# Shaping a minibinder for a phosphopantetheine binding protein

The target was a phosphopantetheine binding protein from Chitinophagaceae.

Target sequence: MEVKDKIRAFIVKNMSVWDDDIVLADTDNIFEKGFVNSLFAMQLLNFAEQEFNITIDNSEIDIANFSSVSNMEQLVTRKLLLLHAR

Starting binder: MRRSEEERLEELKRLHREEFERYMGPEEAERFLRVIRSERQLRAAARFAAATGDGRELGERLERILQ

This is the structural model for those sequences.
Amino acid sequence: MEVKDKIRAFIVKNMSVWDDDIVLADTDNIFEKGFVNSLFAMQLLNFAEQEFNITIDNSEIDIANFSSVSNMEQLVTRKLLLLHAR
Amino acid sequence: MRRSEEERLEELKRLHREEFERYMGPEEAERFLRVIRSERQLRAAARFAAATGDGRELGERLERILQ
Repeated sequence: MEVKDKIRAFIVKNMSVWDDDIVLADTDNIFEKGFVNSLFAMQLLNFAEQEFNITIDNSEIDIANFSSVSNMEQLVTRKLLLLHAR
Repeated sequence: MRRSEEERLEELKRLHREEFERYMGPEEAERFLRVIRSERQLRAAARFAAATGDGRELGERLERILQ
């Protein structure tokens, strides 16, 4: 499974939605749309570090980095490239 | 040694458990606190909560305590 697919599956599993027609778009801000609460961002941080074996720095701990599938994919991909750079 | 950091983290979780339970209920608070593995992550949770309206009061209080 690709990075984006793993992130999307984790968010979808945890979404609190009141309308069955709601579909998560990669660019949706999941906090502003009310799909999850703000404390879920910490669960996303833990998920990302555990699932991808990366460490997210204090400077990267910003709710914007966790607000959408696309933003998280960009952060994770950047961290993975830095981890494997030699 | 990591032992004192783990003891401190568990103490902070214990001291603030009731506040998390007020915001998300006892079952959700337990699951949430179980995924926090460091004081860094607890501080991150406080910062995230403070950034939005649904957990702002909890987040701002925790930020003051954790400084």

Every structure here was predicted, and every statement about binding was inferred from those predictions without any measurement.

## Binder helices 2 and 3 and the adjoining loops

The first mutant, V35T/I36H/A49Q, had a much lower predicted affinity than the starting binder, which remained the working design. Binder Ile36 had rested on target Met42 and binder Ala49 on target Leu39, while binder Val35 only grazed the target. The mutant could not be placed reliably, so its contacts were unknown. All three swaps brought polar groups near a hydrophobic surface, a plausible cost, although none could be blamed individually.

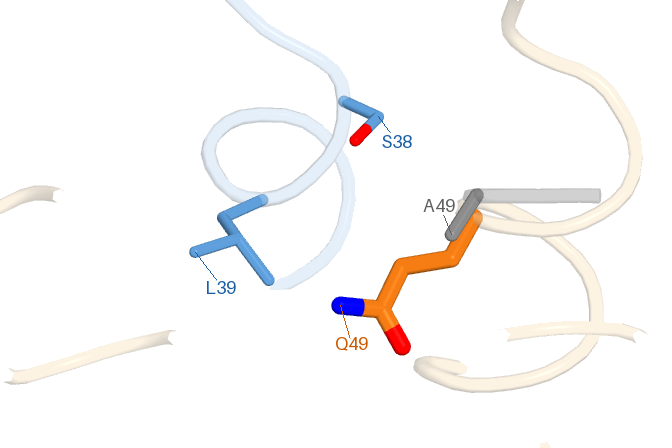
Binder swap A49Q beside target Ser38 and Leu39, with the old side chain in gray, the new one in orange and target residues in blue. Dashes in these pictures mark polar contacts in a single prediction; the text goes by what most predictions agree on, which may be fewer bonds.

With F32M/R40M/A49V, the modelled interaction became far weaker. Binder Phe32 had covered target Leu39 and Met42, and binder Ala49 had also touched that leucine. Binder Arg40 had formed a salt bridge with target Glu49 and a hydrogen bond to the backbone of target Ile56. A methionine side chain cannot replace those polar links, but with three swaps and no trustworthy pose, the cause stayed open.

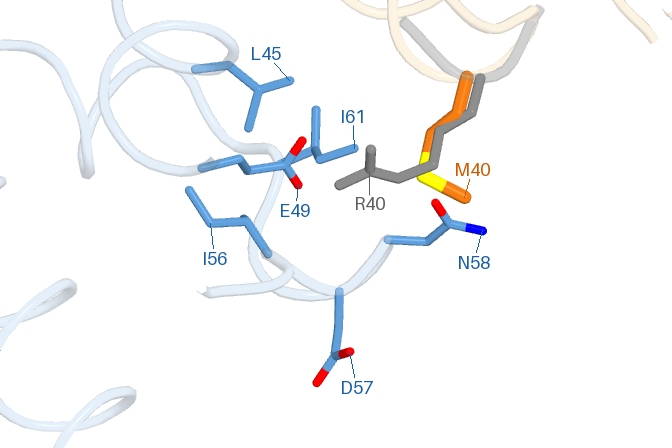
Binder swap R40M, overlaid on the earlier pose, near target Glu49, Ile56 and Asn58.

R40Q/Q41L/D54R sharply lowered the predicted affinity. In the working design, binder Arg40 paired with target Glu49, binder Gln41 lay against target Met42, and binder Asp54 hydrogen-bonded to the side chain and backbone of target Ser38. No dependable complex emerged for the mutant. Removing the charge at position 40 or reversing it at position 54 could have undone a polar anchor, and the effect of Leu41 could not be separated from theirs.

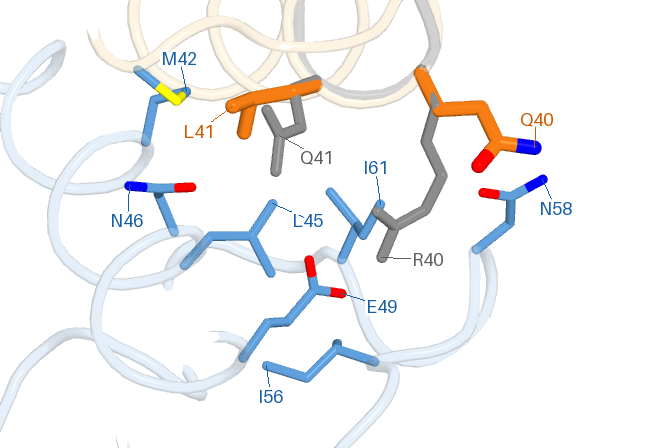
Binder swaps R40Q/Q41L, overlaid on the earlier pose, with target Met42, Leu45, Glu49 and Ile56.

Next came F32L/D54I, and the modelled interaction was much weaker, with no well-defined binding position. Leucine offered less surface than binder Phe32 had spread over target Leu39 and Met42. Isoleucine, having no polar side-chain atoms, could not accept the hydrogen bonds that binder Asp54 received from target Ser38. Either loss might have mattered.

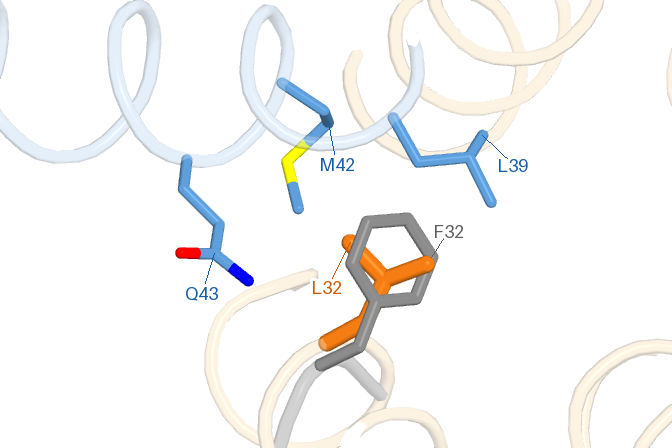
Binder swap F32L, overlaid on the earlier pose, facing target Leu39, Met42 and Gln43.

## Binder Phe48, Asp54 and their surroundings

F32Y/F48M left the predicted affinity about the same. Binder Phe48, on helix 3, had sat among target Ala41, Met42, Ile61, Asp62, Ile63 and Phe66. Methionine kept much of that packing, giving up Asp62 and Ile63 while reaching target Leu45, and binder Tyr32 lay on target Met42 and Gln43.

The binder also shifted. Its Phe20 met target Met42 and its Arg47 met target Asn58, while its Met24 and Ile36 lost their packing and its Arg40 let go of target Ile56. Gains and losses appeared to cancel, and the swaps were not kept.

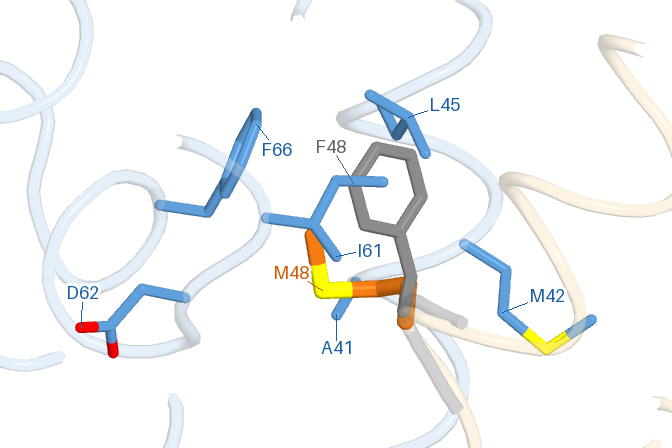
Binder swap F48M, with the old binder overlaid on the new pose, among target Ala41, Met42, Leu45, Ile61 and Phe66.

The single swap D54E lowered the predicted affinity. Binder Asp54, in the loop after helix 3, had held target Ser38 through hydrogen bonds, whereas the glutamate mutant had no reliable placement. Glutamate carries the same charge but is one methylene longer. This suggested that reach and geometry mattered here, and that a negative charge was not enough.

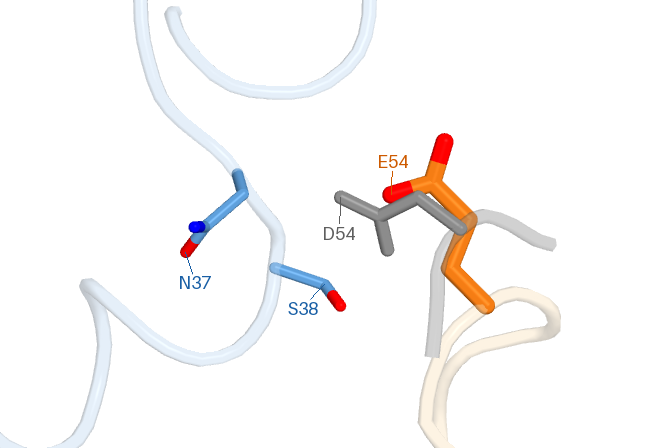
Binder swap D54E next to target Asn37 and Ser38.

For M24I/Q41D/F48V, predicted affinity fell steeply. Binder Met24 had touched target Leu39, binder Gln41 had touched target Met42, and binder Phe48 had filled the hydrophobic patch around target Ile61 and Phe66. The new arrangement was uncertain. Valine was probably too short to span a patch that phenylalanine and methionine could both reach across, and aspartate may have added an unwelcome charge beside target Met42.

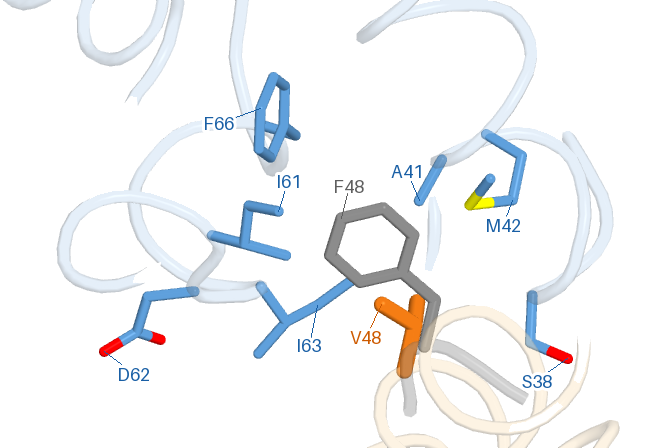
Binder swap F48V among target Ala41, Met42, Ile61, Ile63 and Phe66.

A45V/R47W/L58F made the modelled interaction far weaker and left the pose unresolved. Binder Ala45 had packed directly on target Met42. Binder Arg47 had only brushed target Asn58 and Ile61, as binder Leu58 had brushed target Leu39. Every swap added bulk, so crowding was a reasonable guess, especially where alanine's lone methyl group already reached the target.

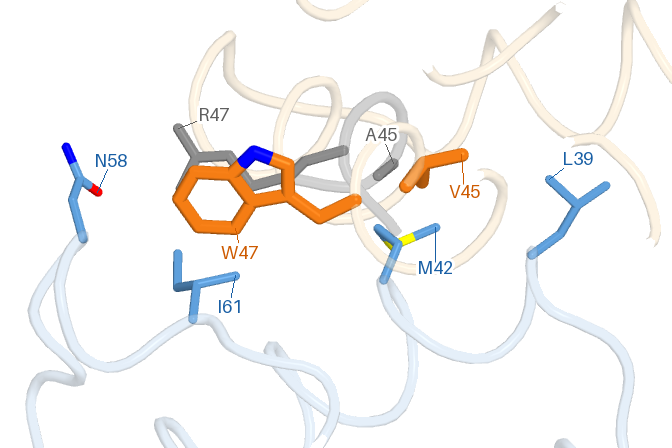
Binder swaps A45V/R47W with target Leu39, Met42, Asn58 and Ile61.

## Along the target helix from Ser38 to Glu49

With V35L/A49M, the modelled interaction became much stronger, and this mutant became the working design. On binder helix 2, Val35 had scarcely reached target Met42, Gln43 and Asn46, but the longer leucine packed against them. On helix 3, binder Met49 lay on target Ser38, whereas alanine had touched target Leu39.

Elsewhere, binder Glu28 gained target Leu39, and binder Phe32 and Phe48 gained target Ser38. Binder Met24 and Ile36 lost their packing, and binder Phe48 left target Asp62. Longer nonpolar side chains seemed to fill spare room along the target helix, though the credit could not be divided between the swaps.

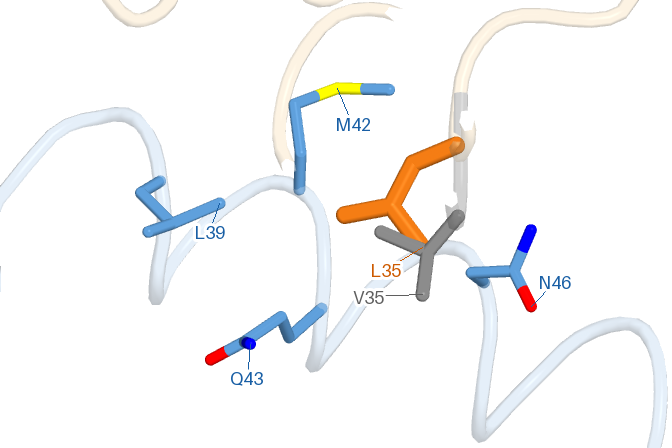
Binder swap V35L facing target Met42, Gln43 and Asn46.

R40H, made on this new background, gave a lower predicted affinity. Histidine kept the hydrogen bond to the backbone of target Ile56 and packed on target Asp57 and Asn58. However, the salt bridge to target Glu49 disappeared, along with packing on target Thr55 and a backbone hydrogen bond to target Asn58. Binder Met49 also slipped off target Ser38. Shorter and mostly uncharged, histidine apparently could not span this polar edge as arginine did.

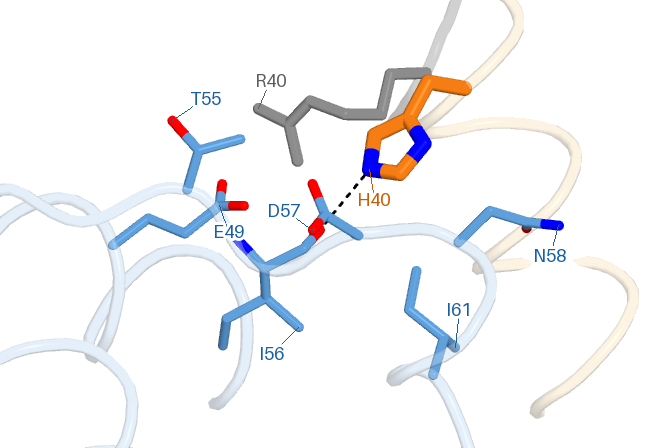
Binder swap R40H near target Glu49, Thr55, Ile56, Asp57 and Asn58.

F32M on its own raised the predicted affinity and was carried forward. Binder Met32 touched target Ser38, Leu39 and Met42 just as phenylalanine had, so the contacts did not explain the gain. A flexible chain may simply have fitted better than a rigid ring. The same swap had been part of F32M/R40M/A49V, a reminder that a rejected combination can contain a change that helps in another setting.

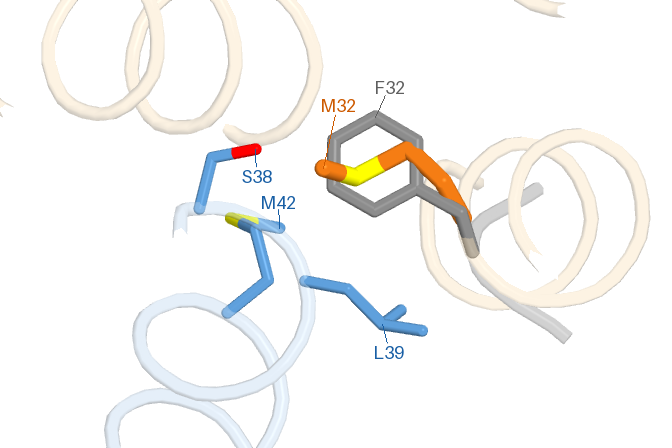
Binder swap F32M against target Ser38, Leu39 and Met42.

The pair R37P/A45L weakened the modelled interaction greatly, and no convincing pose remained. Binder Arg37, in the loop before helix 3, had made no stable contact with the target, but proline could have strained that loop. Binder Ala45 had sat against target Met42, where leucine may not have fitted. This echoed the mutant containing A45V, although neither enlargement was tested alone.

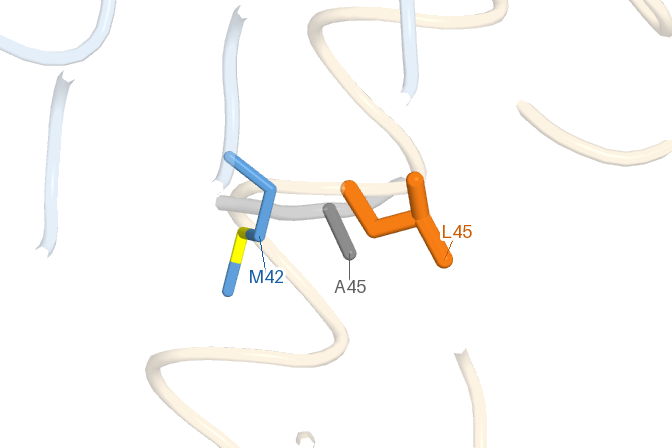
Binder swap A45L beside target Met42.

Predicted affinity was lower for M32F/R43T/D54E. Restoring binder Phe32 kept the same partners but reversed a helpful swap. Binder Thr43 still touched target Asn58 without arginine's hydrogen bond, and binder Glu54 only skimmed target Asn37 and Ser38, losing aspartate's hydrogen bonds. Binder Leu35, Arg40 and Met49 also gave up some contact. The result agreed with the single swaps at positions 32 and 54, leaving the cost of Thr43 unknown.

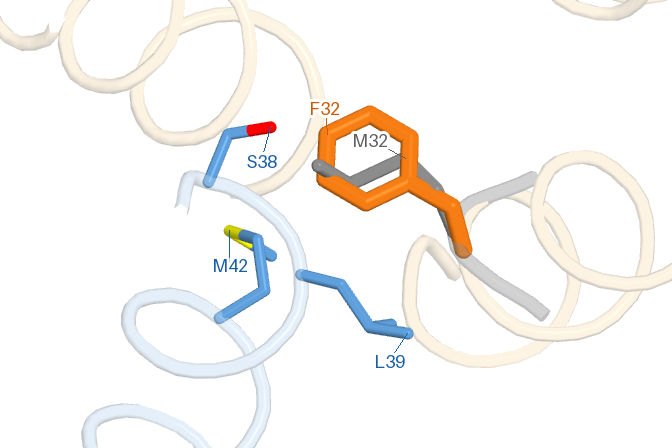
Binder swap M32F with target Ser38, Leu39 and Met42.

R37N/M49N produced a weaker modelled interaction. Binder position 37 had no lasting target contact before or after. Binder Asn49 replaced methionine's packing on target Ser38 with a hydrogen bond, and binder Met24 regained target Leu39. Meanwhile, binder Asp54 lost its hydrogen bonds to that same serine, and binder Arg43 lost its bond to target Asn58. Asparagine may have competed with the aspartate, making a new hydrogen bond at the expense of existing ones.

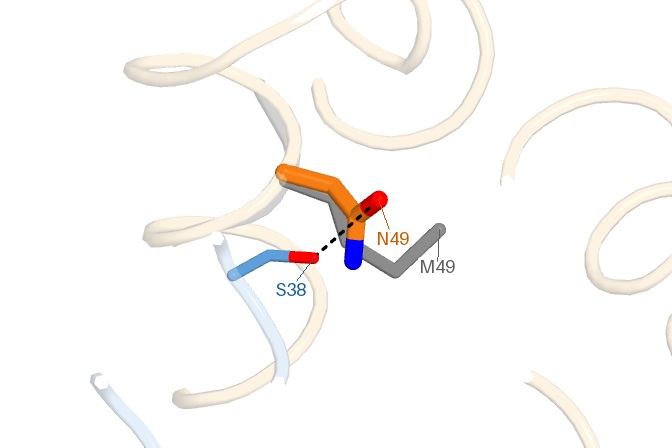
Binder swap M49N beside target Ser38.

## Target Ile63 and the rim of the hydrophobic patch

A51R made no appreciable difference to the predicted affinity and was not adopted. Near the end of binder helix 3, alanine and arginine both packed on target Ile63. The position seemed to have room for a long side chain, perhaps with its charged tip in solvent, but the extra length found no new partner.

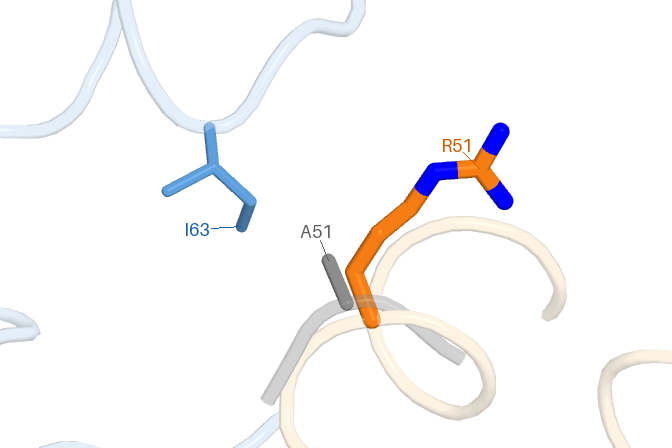
Binder swap A51R next to target Ile63.

E28L/F48Y/D54I brought a large drop in predicted affinity, and the mutant's position on the target was uncertain. Binder Glu28 had touched target Leu39, binder Phe48 had nestled in the patch around target Ala41, Ile63 and Phe66, and binder Asp54 had held target Ser38. Tyrosine may have pushed a hydroxyl into nonpolar surroundings, while isoleucine again removed the hydrogen-bond acceptor at position 54. The share of each swap was unclear.

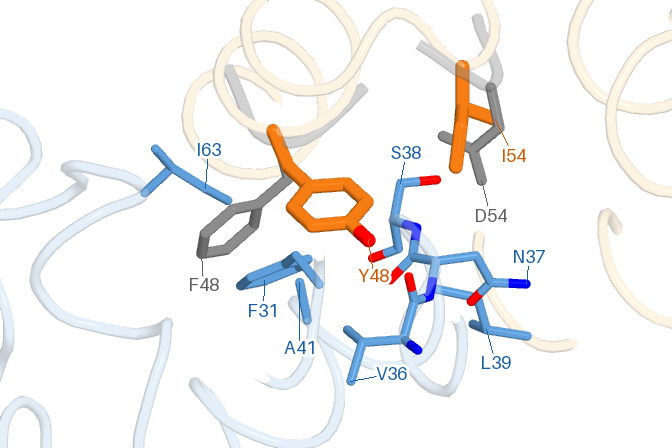
Binder swaps F48Y/D54I, overlaid on the earlier pose, with target Phe31, Asn37, Ser38, Ala41 and Ile63.

With M32Y/Q41W/A44Y, the modelled interaction was far weaker. Yet each new aromatic residue added contacts. Binder Tyr32 hydrogen-bonded to target Ser38, and binder Trp41 covered target Met42, Leu45 and Asn46, where glutamine had hardly reached. Binder Tyr44 kept alanine's contact with target Ile61, adding target Leu45 and a bond to the backbone of target Ile56.

Against that, binder Arg40 and Arg43 lost their hold on target Asn58. The large rings may have propped that edge open, though the contacts alone did not account for so large a decline.

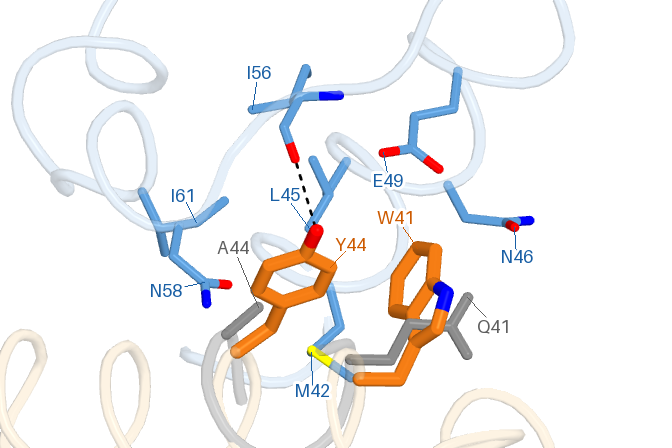
Binder swaps Q41W/A44Y among target Met42, Leu45, Asn46, Ile56 and Ile61.

R31Y/L35N/A51V reduced the predicted affinity. Binder positions 31 and 51 kept their respective partners, target Leu39 and Ile63. Binder Asn35, however, only grazed the surface where leucine had packed on target Met42, Gln43 and Asn46, and binder Arg40 and Arg47 lost hydrogen bonds to target Asn58. The loss of leucine's nonpolar packing was a likely contributor, in line with the earlier V35L/A49M result.

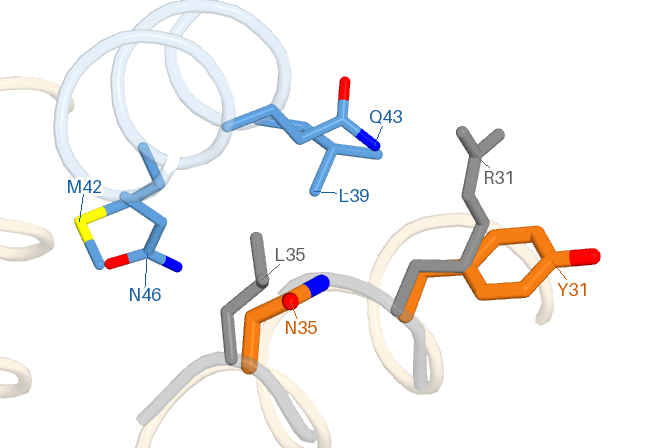
Binder swaps R31Y/L35N facing target Leu39, Met42, Gln43 and Asn46.

R2S/R31E/Q41L strengthened the modelled interaction, and all three swaps entered the working design. Binder position 2 had no persistent target contact either way, and binder Glu31 touched target Leu39 as arginine had. The clearest change was at binder position 41, where glutamine's faint contact with target Met42 became leucine's packing on target Met42 and Leu45. Binder Arg37 gained a hydrogen bond to target Asn46, while binder Arg43 lost its bond to target Asn58. Better hydrophobic coverage was a plausible cause, although the changes in charge could also have contributed.

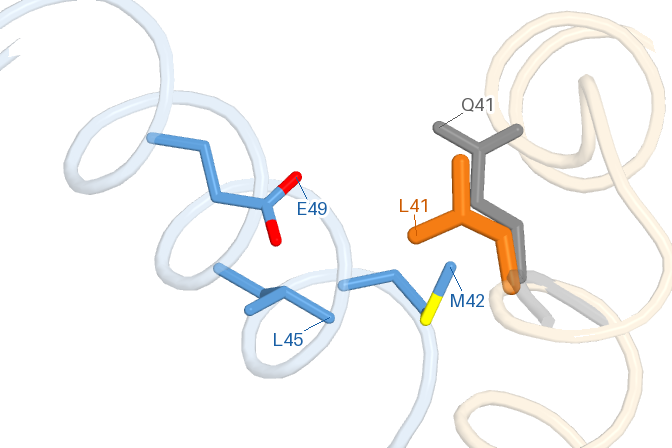
Binder swap Q41L near target Met42, Leu45 and Glu49.

## The whole interface

The best design carried R2S/R31E/F32M/V35L/Q41L/A49M. Its predicted affinity was much higher than that of the starting binder, and its interface was modelled with confidence.

Final binder: MSRSEEERLEELKRLHREEFERYMGPEEAEEMLRLIRSERLLRAAARFMAATGDGRELGERLERILQ

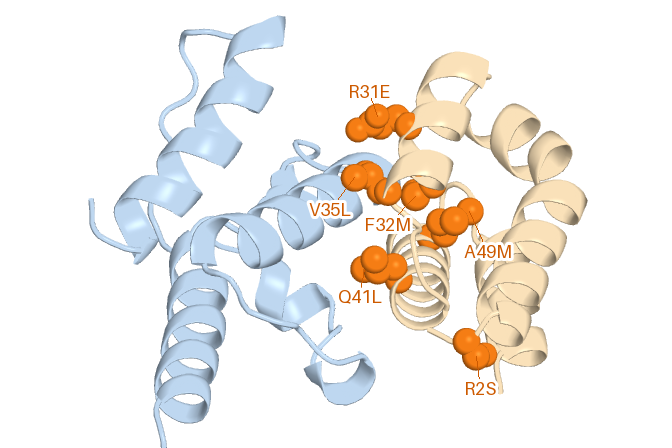
The final complex, with the target in pale blue, the binder in pale orange and side chains that differ from the start as orange spheres.

The predictions favored a fitted nonpolar surface over target Leu39, Met42, Leu45, Ile61, Ile63 and Phe66. Binder Phe48 sat at its centre, where methionine was tolerated in one combination. Around it, the preferred binder residues were methionine at 32 and 49 and leucine at 35 and 41, with small alanines at 44 and 45. Of the retained swaps, only F32M was shown to help by itself.

At the edges, the predictions favored polar side chains of a particular reach: binder Arg40 for target Glu49 and the backbone of target Ile56, and binder Asp54 for target Ser38. Even histidine at 40 or glutamate at 54 lowered the predicted affinity.

The other things to avoid were inferred from combined swaps and were therefore less certain. On the binder, the predictions disfavored mutants with polar residues at 35 or 49, valine or tyrosine at 48, extra bulk at 45, or large rings placed together at 32, 41 and 44.